Designing a minibinder against RNA polymerase subunit sigma-70

The target is RNA polymerase subunit sigma-70 from Coriobacteriia, or possibly one domain of it.

Target sequence: MSEEFDALKRSRARAYLESVRDLRYTLDALQDEIEMERKAMQPKGMRFDRIGGCSSAYADAIPDGVARLEAMAARYVDAERAYIEAADGAHAAIAAAKSPKGASILLRRYLLGKQWCEVAADVGCSKSTAQRLHDEALLDVYDAMPFEWRIPRQPAI

Starting binder sequence: MSRRRRFRSTLSILFELLSFFLERAELAEDEGHDEAARRIEATMQRLYRMIRREMASEERRRRR

Computed backbone of the complex, before any changes:
Amino acid sequence: MSEEFDALKRSRARAYLESVRDLRYTLDALQDEIEMERKAMQPKGMRFDRIGGCSSAYADAIPDGVARLEAMAARYVDAERAYIEAADGAHAAIAAAKSPKGASILLRRYLLGKQWCEVAADVGCSKSTAQRLHDEALLDVYDAMPFEWRIPRQPAI
Amino acid sequence: MSRRRRFRSTLSILFELLSFFLERAELAEDEGHDEAARRIEATMQRLYRMIRREMASEERRRRR
């Protein structure tokens, strides 16, 4: 019975930490989208058209693109704020891990976004050992993570 | 090393966009697209306010 609960607790703690890492991936994607959109609007090569010989479709395309970029920037700022809050919470929850090596593994995996081979190399153990310590540390994270991520209690009013 | 990292500070991204919007507004004026230039300038004002809010937010976080 408690082993089944421990497996479920580890699953919830992993989902919590993955959600924080996913927010970081969202920031990276938004940054890339902004860069792509800005570069797509830059003039390519020299302009050879007469000044004043324009179409209204061209005249609207640039301010429309500028407005899209401003909207994307607003989304990026909101996403950064959400990530900073979530990352601060994840740092606190990871700090509750009883194993210093386990805490280091969780930090590298979920806040630094490293792959398992990099994590194992950084902490000086095998990949299978790093994954074992990771699983043990997740139970400690469960007890410290936000309440809404924990296993729902049966409702009683 | 920054060759793999694409992370850039939020203010760096916003100031780069502001510089880009200024350039596009000047080009629109030079080409005689006055309405487009006014629209870009209005968007620049919104971005400038966003920059000021982000600067204040970062200062508040540093003083916690």

Nothing here was measured: all structures and effects on binding are computed predictions.

Round 1. Problem: What does T10A + I13L do in the binder's first helix? Solution: Predicted affinity increases, and this design becomes the parent sequence. Ala10 gives up threonine's hydroxyl but hydrogen-bonds to target Glu80 through its backbone, stays against Tyr76 and adds Val77. Leu13 keeps target Tyr76 and trades polar Gln31 for nonpolar Ile34. Better hydrophobic packing may explain the gain, though neither replacement is tested alone.

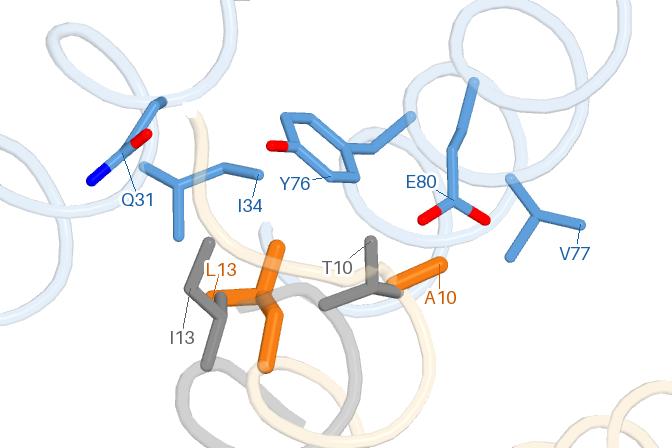
T10A + I13L near target Gln31, Ile34, Tyr76, Val77 and Glu80, with old side chains gray, new ones orange and target residues blue. Here and below, any dashes link polar atoms that lie close in one sampled model; the text follows the consensus of the predictions, so the two can differ.

Round 2. Problem: How does F21D + R46T, one replacement in each helix, affect the design? Solution: The modelled interaction gets weaker, so the parent sequence stays. Binder Phe21 covers target Val66, Leu69 and Glu70, whereas Asp21 reaches only Val66 and brings a charge to a largely nonpolar patch. Thr46 touches target Glu70 but cannot form arginine's salt bridge. Either loss could matter.

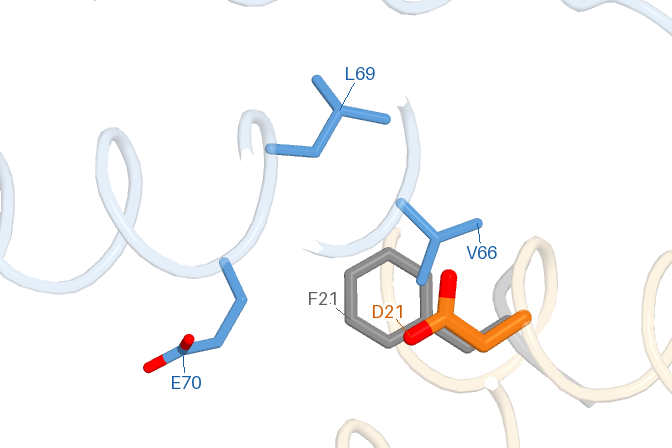
F21D beside target Val66, Leu69 and Glu70.

Round 3. Problem: What follows from R3F + F7R + R24L + S57R? Solution: The set is expected to enhance affinity, and all four enter the parent sequence. In the binder's N-terminal loop, Arg3 has no stable partner, but Phe3 nestles among target Arg21, Arg24, Tyr25, Leu111, Leu112 and Gly113. Arg7 keeps much of phenylalanine's packing and adds a salt bridge to target Glu80. Leu24 moves from target Ile62 to Pro43, while Arg57 lies against the like-charged target Arg81. The loop contacts are a plausible, unisolated source of the gain.

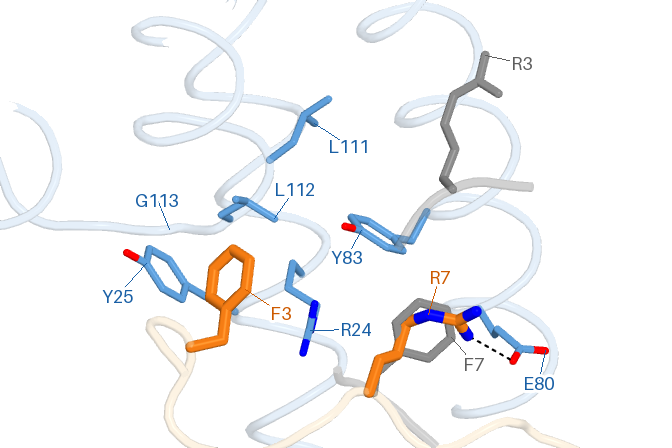
F7R and R3F with target Arg24, Tyr25, Glu80, Tyr83, Leu111, Leu112 and Gly113.

Round 4. Problem: What about H33R + E54T, in the connecting loop and second helix? Solution: Predicted affinity is about the same, and neither is kept. Binder residue 33 leaves target Tyr58 for Phe48 and Asp49. Thr54 loses glutamate's salt bridge to target Arg81 but also its repulsion from Glu80, so these effects may cancel.

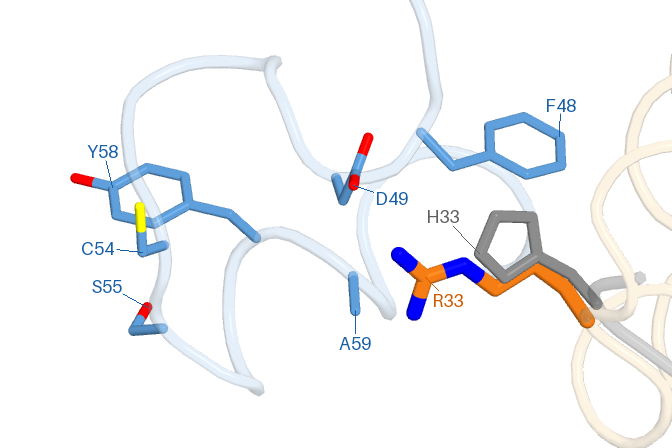
H33R near target Phe48, Asp49 and Tyr58.

Round 5. Problem: How does the first helix respond to A10Y + L27V? Solution: Predicted affinity decreases sharply, and the pair is dropped. Tyr10 touches target Tyr76 and Glu80 but loses alanine's Val77 contact and backbone hydrogen bond. Binder Arg8 also loses its backbone bond to target Tyr76, suggesting that the ring crowds a close approach. Val27 switches from target Pro43 to Phe48 and may share responsibility.

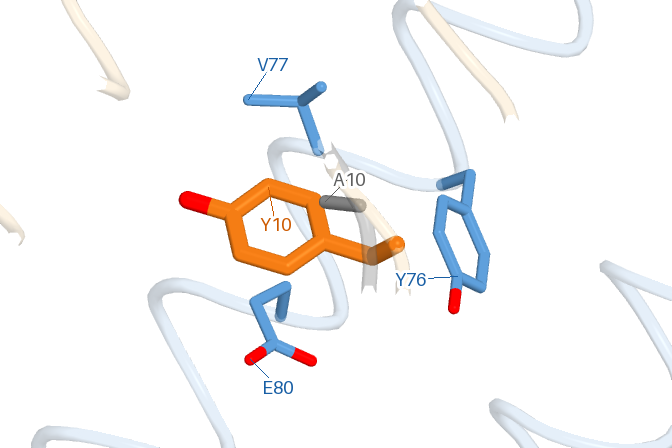
A10Y with target Tyr76, Val77 and Glu80, the old binder overlaid on the new pose.

Round 6. Problem: What is the effect of F3I + E16K? Solution: The pair is expected to reduce affinity, leaving the parent sequence in place. Ile3 holds none of phenylalanine's contacts here, and binder Arg7 loses much of its packing. In the first helix, Lys16 pairs with target Glu35 but puts a positive charge beside Arg38, formerly glutamate's salt-bridge partner. Both a detached loop and repulsion could contribute.

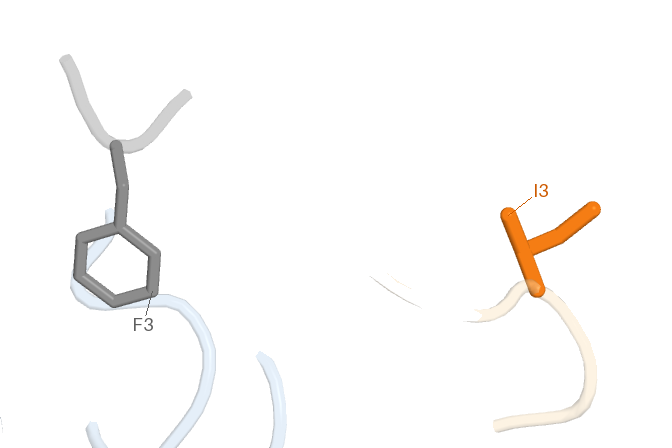
F3I, with the old binder overlaid on the new pose and no target residue near enough to draw.

Round 7. Problem: What happens with R4S + R8M in the N-terminal loop? Solution: The modelled interaction is essentially unchanged, and neither is adopted. Binder Arg4 only grazes target Asp28, so serine forfeits little. Met8 keeps the backbone hydrogen bond to target Tyr76 and adds one to Gln31; such bonds need no particular side chain. Binder Glu16 loses its salt bridge to target Arg38 without evident cost.

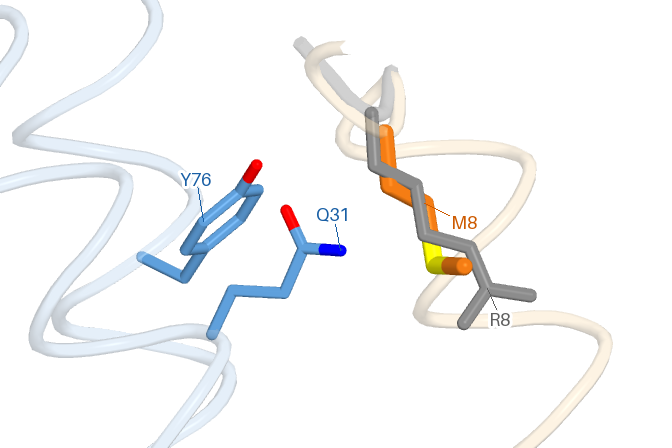
R8M beside target Gln31 and Tyr76.

Round 8. Problem: How does S2A + L13F + F21Y + I40V fare? Solution: The modelled interaction gets much weaker, and the set is discarded. Ala2 only brushes target Gly113, where serine rests. Phe13 loses target Ile34, as does binder Leu17, and the shorter Val40 loses target Val66. Tyr21 keeps phenylalanine's packing and adds hydrogen bonds to the target backbone at Val66 and Glu70. Disturbed hydrophobic packing may outweigh those bonds.

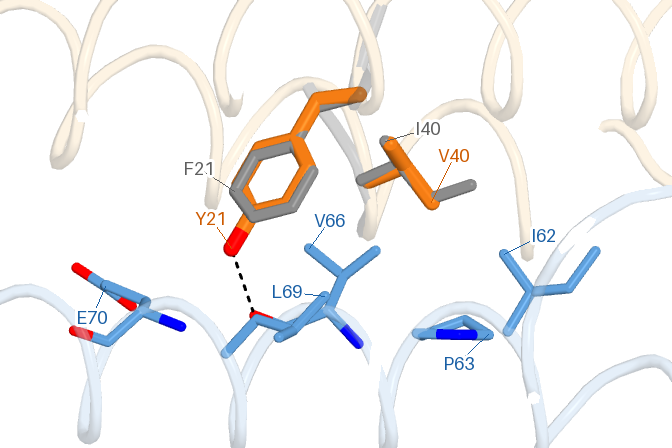
F21Y and I40V near target Pro63, Val66, Leu69 and Glu70.

Round 9. Problem: What does S9Y + L14F + T43I + E54V bring? Solution: Predicted affinity decreases steeply, so the parent sequence stands. Tyr9 finds no lasting partner, where serine skims target Tyr76 and Glu80. Phe14 extends from target Val77 to Ala73 and Tyr76, Ile43 adds target Ala67, and Val54 gives up the salt bridge to target Arg81. Binder Ala10 loses target Val77, hinting at crowding, but the contacts do not explain so large a drop.

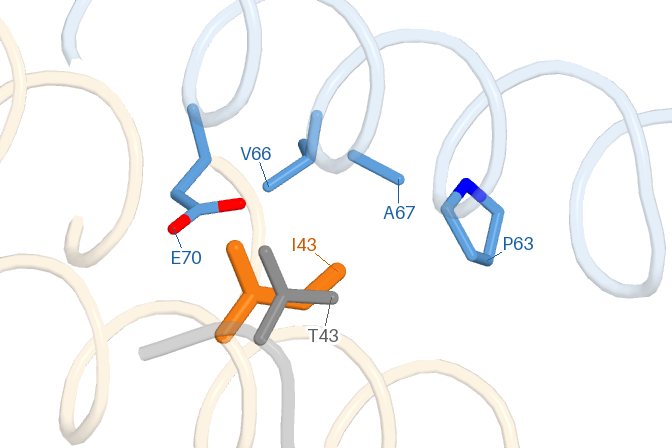
T43I with target Pro63, Val66, Ala67 and Glu70.

Round 10. Problem: What comes of R8M + M55E? Solution: No real change in affinity is predicted, and neither is carried forward. Like arginine, Met8 rests on target Gln31 and bonds to Tyr76 through its backbone, suggesting again that the charge is dispensable. Binder position 55, in the second helix, has no consistent target contact with either side chain.

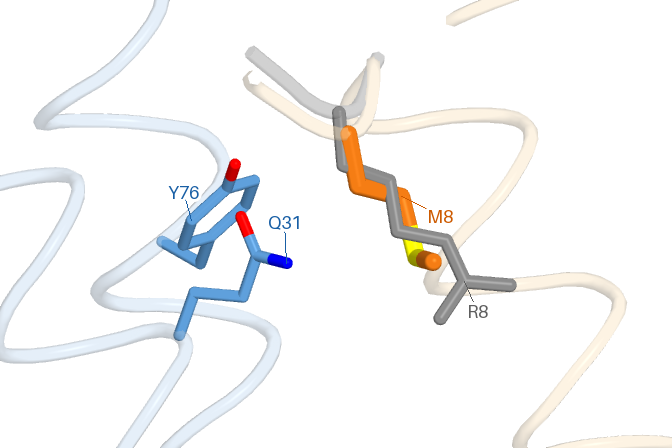
R8M with target Gln31 and Tyr76.

Round 11. Problem: How does R6N + E54V compare? Solution: Predicted affinity holds steady, as does the parent sequence. Binder residue 6 only grazes the target before and after. Val54 stays on target Val77 while shedding both attraction to Arg81 and repulsion from Glu80. This makes E54V alone an unlikely cause of the drop in round 9.

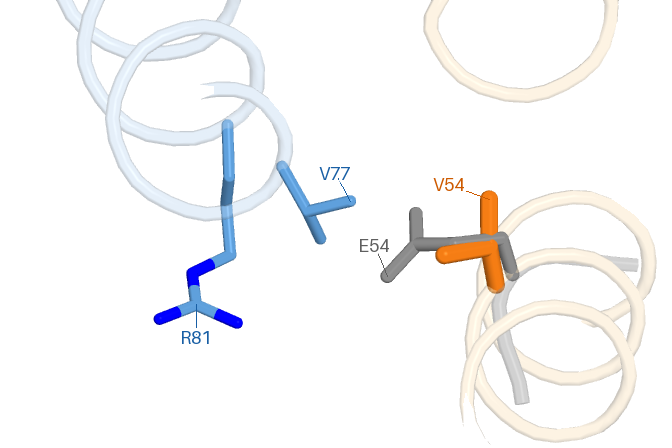
E54V beside target Val77 and Arg81.

Round 12. Problem: What results from F3I + L24I + I40V + L47M? Solution: The modelled interaction stays about as strong, and none is retained. Unlike in round 6, Ile3 sits on target Arg24, Tyr25, Leu112 and Gly113, so isoleucine can occupy this site. Ile24 moves from target Pro43 to Val66, Val40 keeps Val66 but loses Pro63, and Met47 settles onto target Glu70 and Ala73. These nonpolar exchanges seem to balance out.

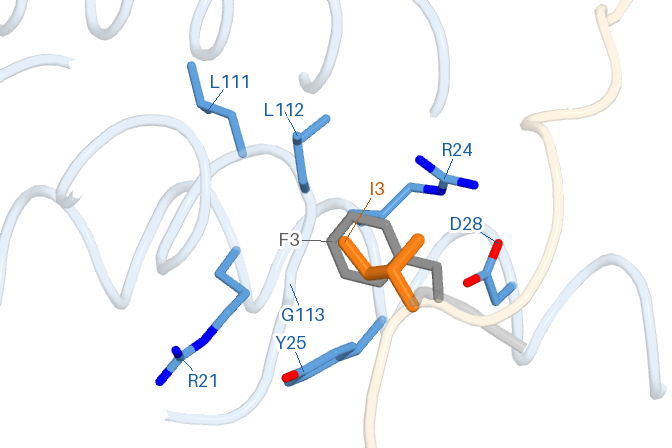
F3I near target Arg21, Arg24, Tyr25, Leu111, Leu112 and Gly113.

Round 13. Problem: What does F3D + R5Q + A10M + E16Y do? Solution: Predicted affinity decreases, and the set is rejected. The binder shifts, with Asp3 leaving phenylalanine's site to lie near the like-charged target Asp88. Residue 5 remains unengaged. Met10 packs on the target but lacks alanine's backbone bond to Glu80, and Tyr16 replaces the salt bridge to target Arg38 with a hydrogen bond and packing. Losing the loop's hydrophobic anchor is one likely contributor.

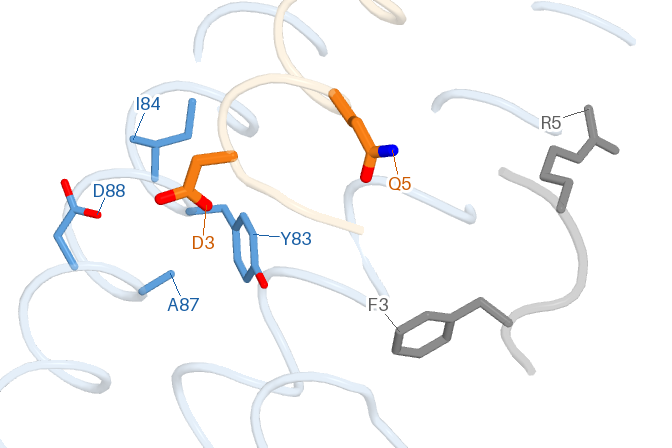
F3D and R5Q with target Tyr83, Ile84, Ala87 and Asp88, the old binder overlaid on the new pose.

Round 14. Problem: What is the effect of H33E + R57Y? Solution: Affinity is expected to remain similar, so neither is kept. Glu33 gives up histidine's contact with target Tyr58 and merely brushes Ala59. Tyr57 lies against target Arg81 without arginine's repulsion. Either the effects offset each other or these outlying positions contribute little.

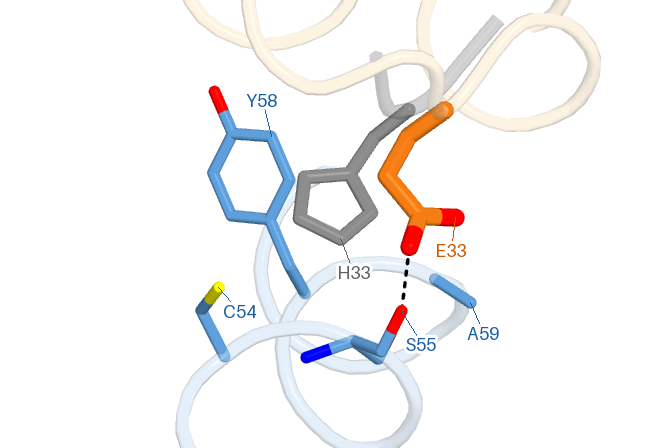
H33E near target Ser55, Tyr58 and Ala59.

Round 15. Problem: How does E16F + F21A play out in the first helix? Solution: The pair is expected to reduce affinity greatly and is set aside. Phe16 trades the salt bridge for packing on target Ile34, Arg38, Met41 and Met46, while Ala21 keeps target Leu69 but loses Val66. The binder shifts, and its Arg7 leaves target Leu27 and Tyr83. Adding bulk at one position while removing it at another may unseat the helix.

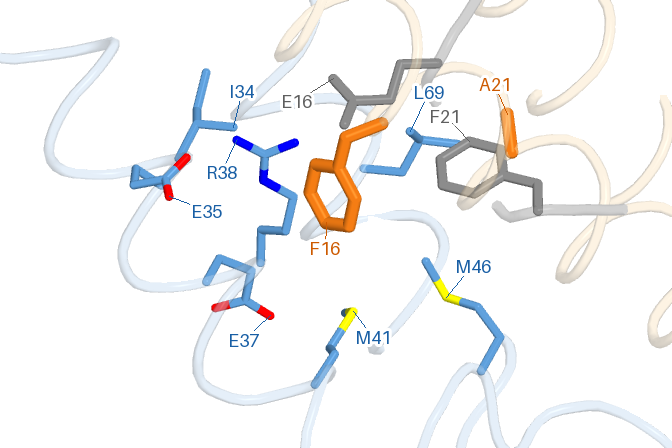
E16F and F21A with target Ile34, Arg38, Met41, Met46 and Leu69.

Round 16. Problem: What happens with F3Q + F21D + H33S + M50L? Solution: The modelled interaction gets weaker, and the parent sequence remains. Gln3 makes none of phenylalanine's contacts, and Asp21 loses target Leu69. Ser33 leaves target Tyr58, while Leu50 keeps target Ala74 but not Glu70 or Val77. Every replacement sheds packing, so the cost may be shared.

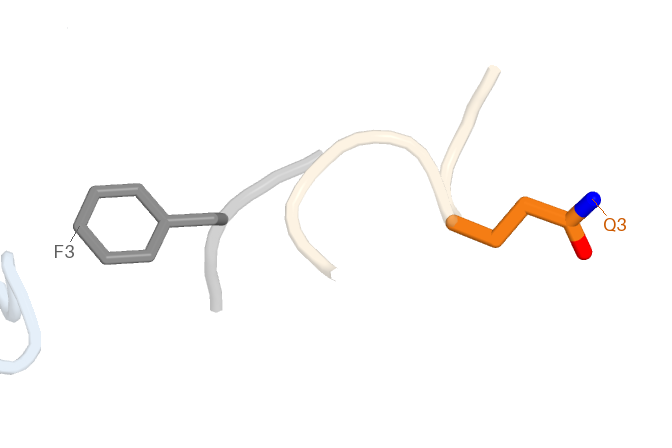
F3Q, with the old binder overlaid on the new pose and no target residue close enough to show.

Round 17. Problem: What does H33W + R39W change? Solution: Predicted affinity barely moves, and the pair is not adopted. Trp33 spreads from target Tyr58 onto Ser55, Ala59 and Ile62. Trp39, in the second helix, keeps target Pro63 but loses the salt bridge to Asp64. Binder Ala28 and Ala36 both lose target Tyr58, so the rings seem to redistribute contact more than add to it.

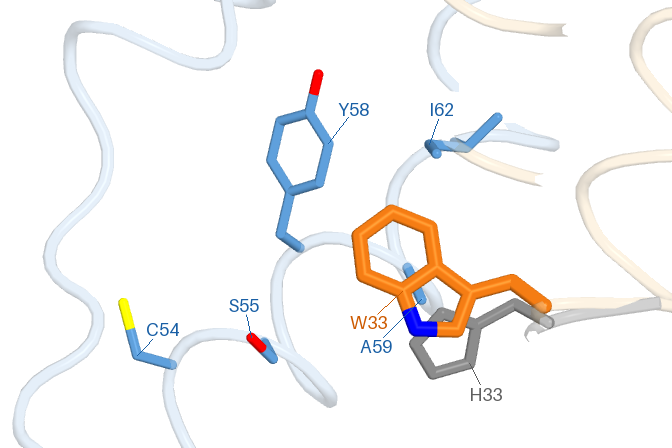
H33W with target Ser55, Tyr58, Ala59 and Ile62.

Round 18. Problem: How does the design respond to L17T + R39P? Solution: Predicted affinity decreases, so both are dropped. Binder Leu17 rests on target Ile34 and Leu69, and the smaller, polar threonine holds neither. Pro39 keeps target Pro63, loses the Asp64 salt bridge and may strain its helix. That bridge also disappears in round 17 without net cost, which points toward lost packing or the proline itself.

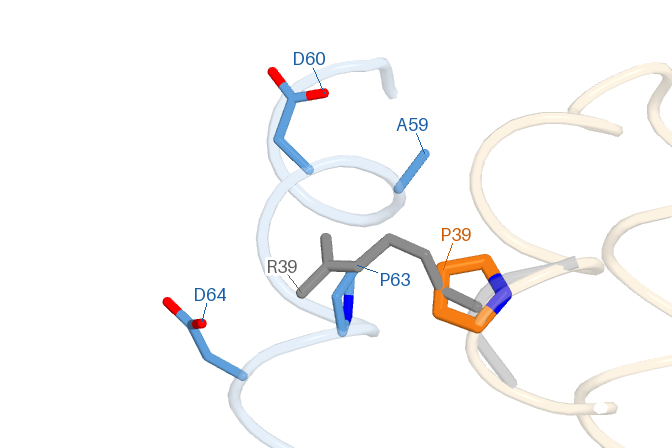
R39P near target Ala59, Asp60, Pro63 and Asp64.

Round 19. Problem: What follows from F21L + R57Y? Solution: The modelled interaction is about unchanged, and neither is taken up. Leu21 keeps target Val66 and loses Leu69, while Tyr57 again rests on target Arg81 without repulsion. Asp21 also touches only Val66 but appears in designs with lower predicted affinity, so nonpolar character may matter more here than the ring.

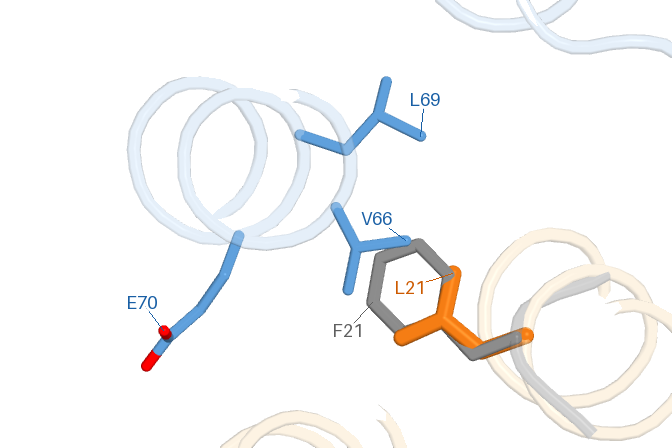
F21L beside target Val66, Leu69 and Glu70.

The best design overall is the parent sequence from round 3, carrying R3F + F7R + T10A + I13L + R24L + S57R.

Final binder sequence: MSFRRRRRSALSLLFELLSFFLELAELAEDEGHDEAARRIEATMQRLYRMIRREMAREERRRRR

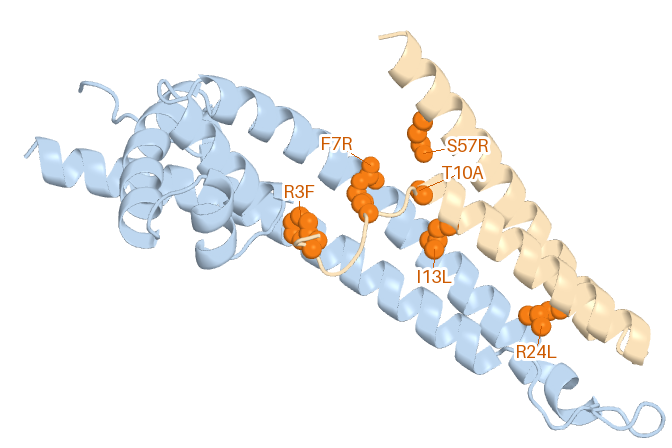
The final complex, with the target pale blue, the binder pale orange and side chains that differ from the start as orange spheres.

What does this target want? Although every round combines replacements, the predictions favor a closely fitted, nonpolar first helix. That means a small residue at binder position 10 against target Tyr76, Val77 and Glu80, leucines at 13, 14 and 17 along target Ile34, Leu69, Tyr76 and Val77, and phenylalanine or leucine at 21 on target Val66. Binder Phe20, never varied, covers target Arg38, Met41, Gln42 and Leu69.

In the N-terminal loop, the predictions favor a hydrophobic residue at 3, most reliably phenylalanine, against target Tyr25 and Leu112, together with Arg7 paired to target Glu80. Binder Glu16 beside target Arg38 is worth keeping, since every design replacing it has lower predicted affinity, although its salt bridge seems dispensable. The second helix adds packing through Ile40, Thr43 and Met50, while binder positions 4, 6, 8, 33, 54, 55 and 57 appear tolerant.

The predictions argue against polar residues at binder positions 3 and 17, bulk at 10, aromatic rings at 9, 13 and 14, aspartate, alanine or tyrosine at 21, and proline at 39, though none of these is tested alone.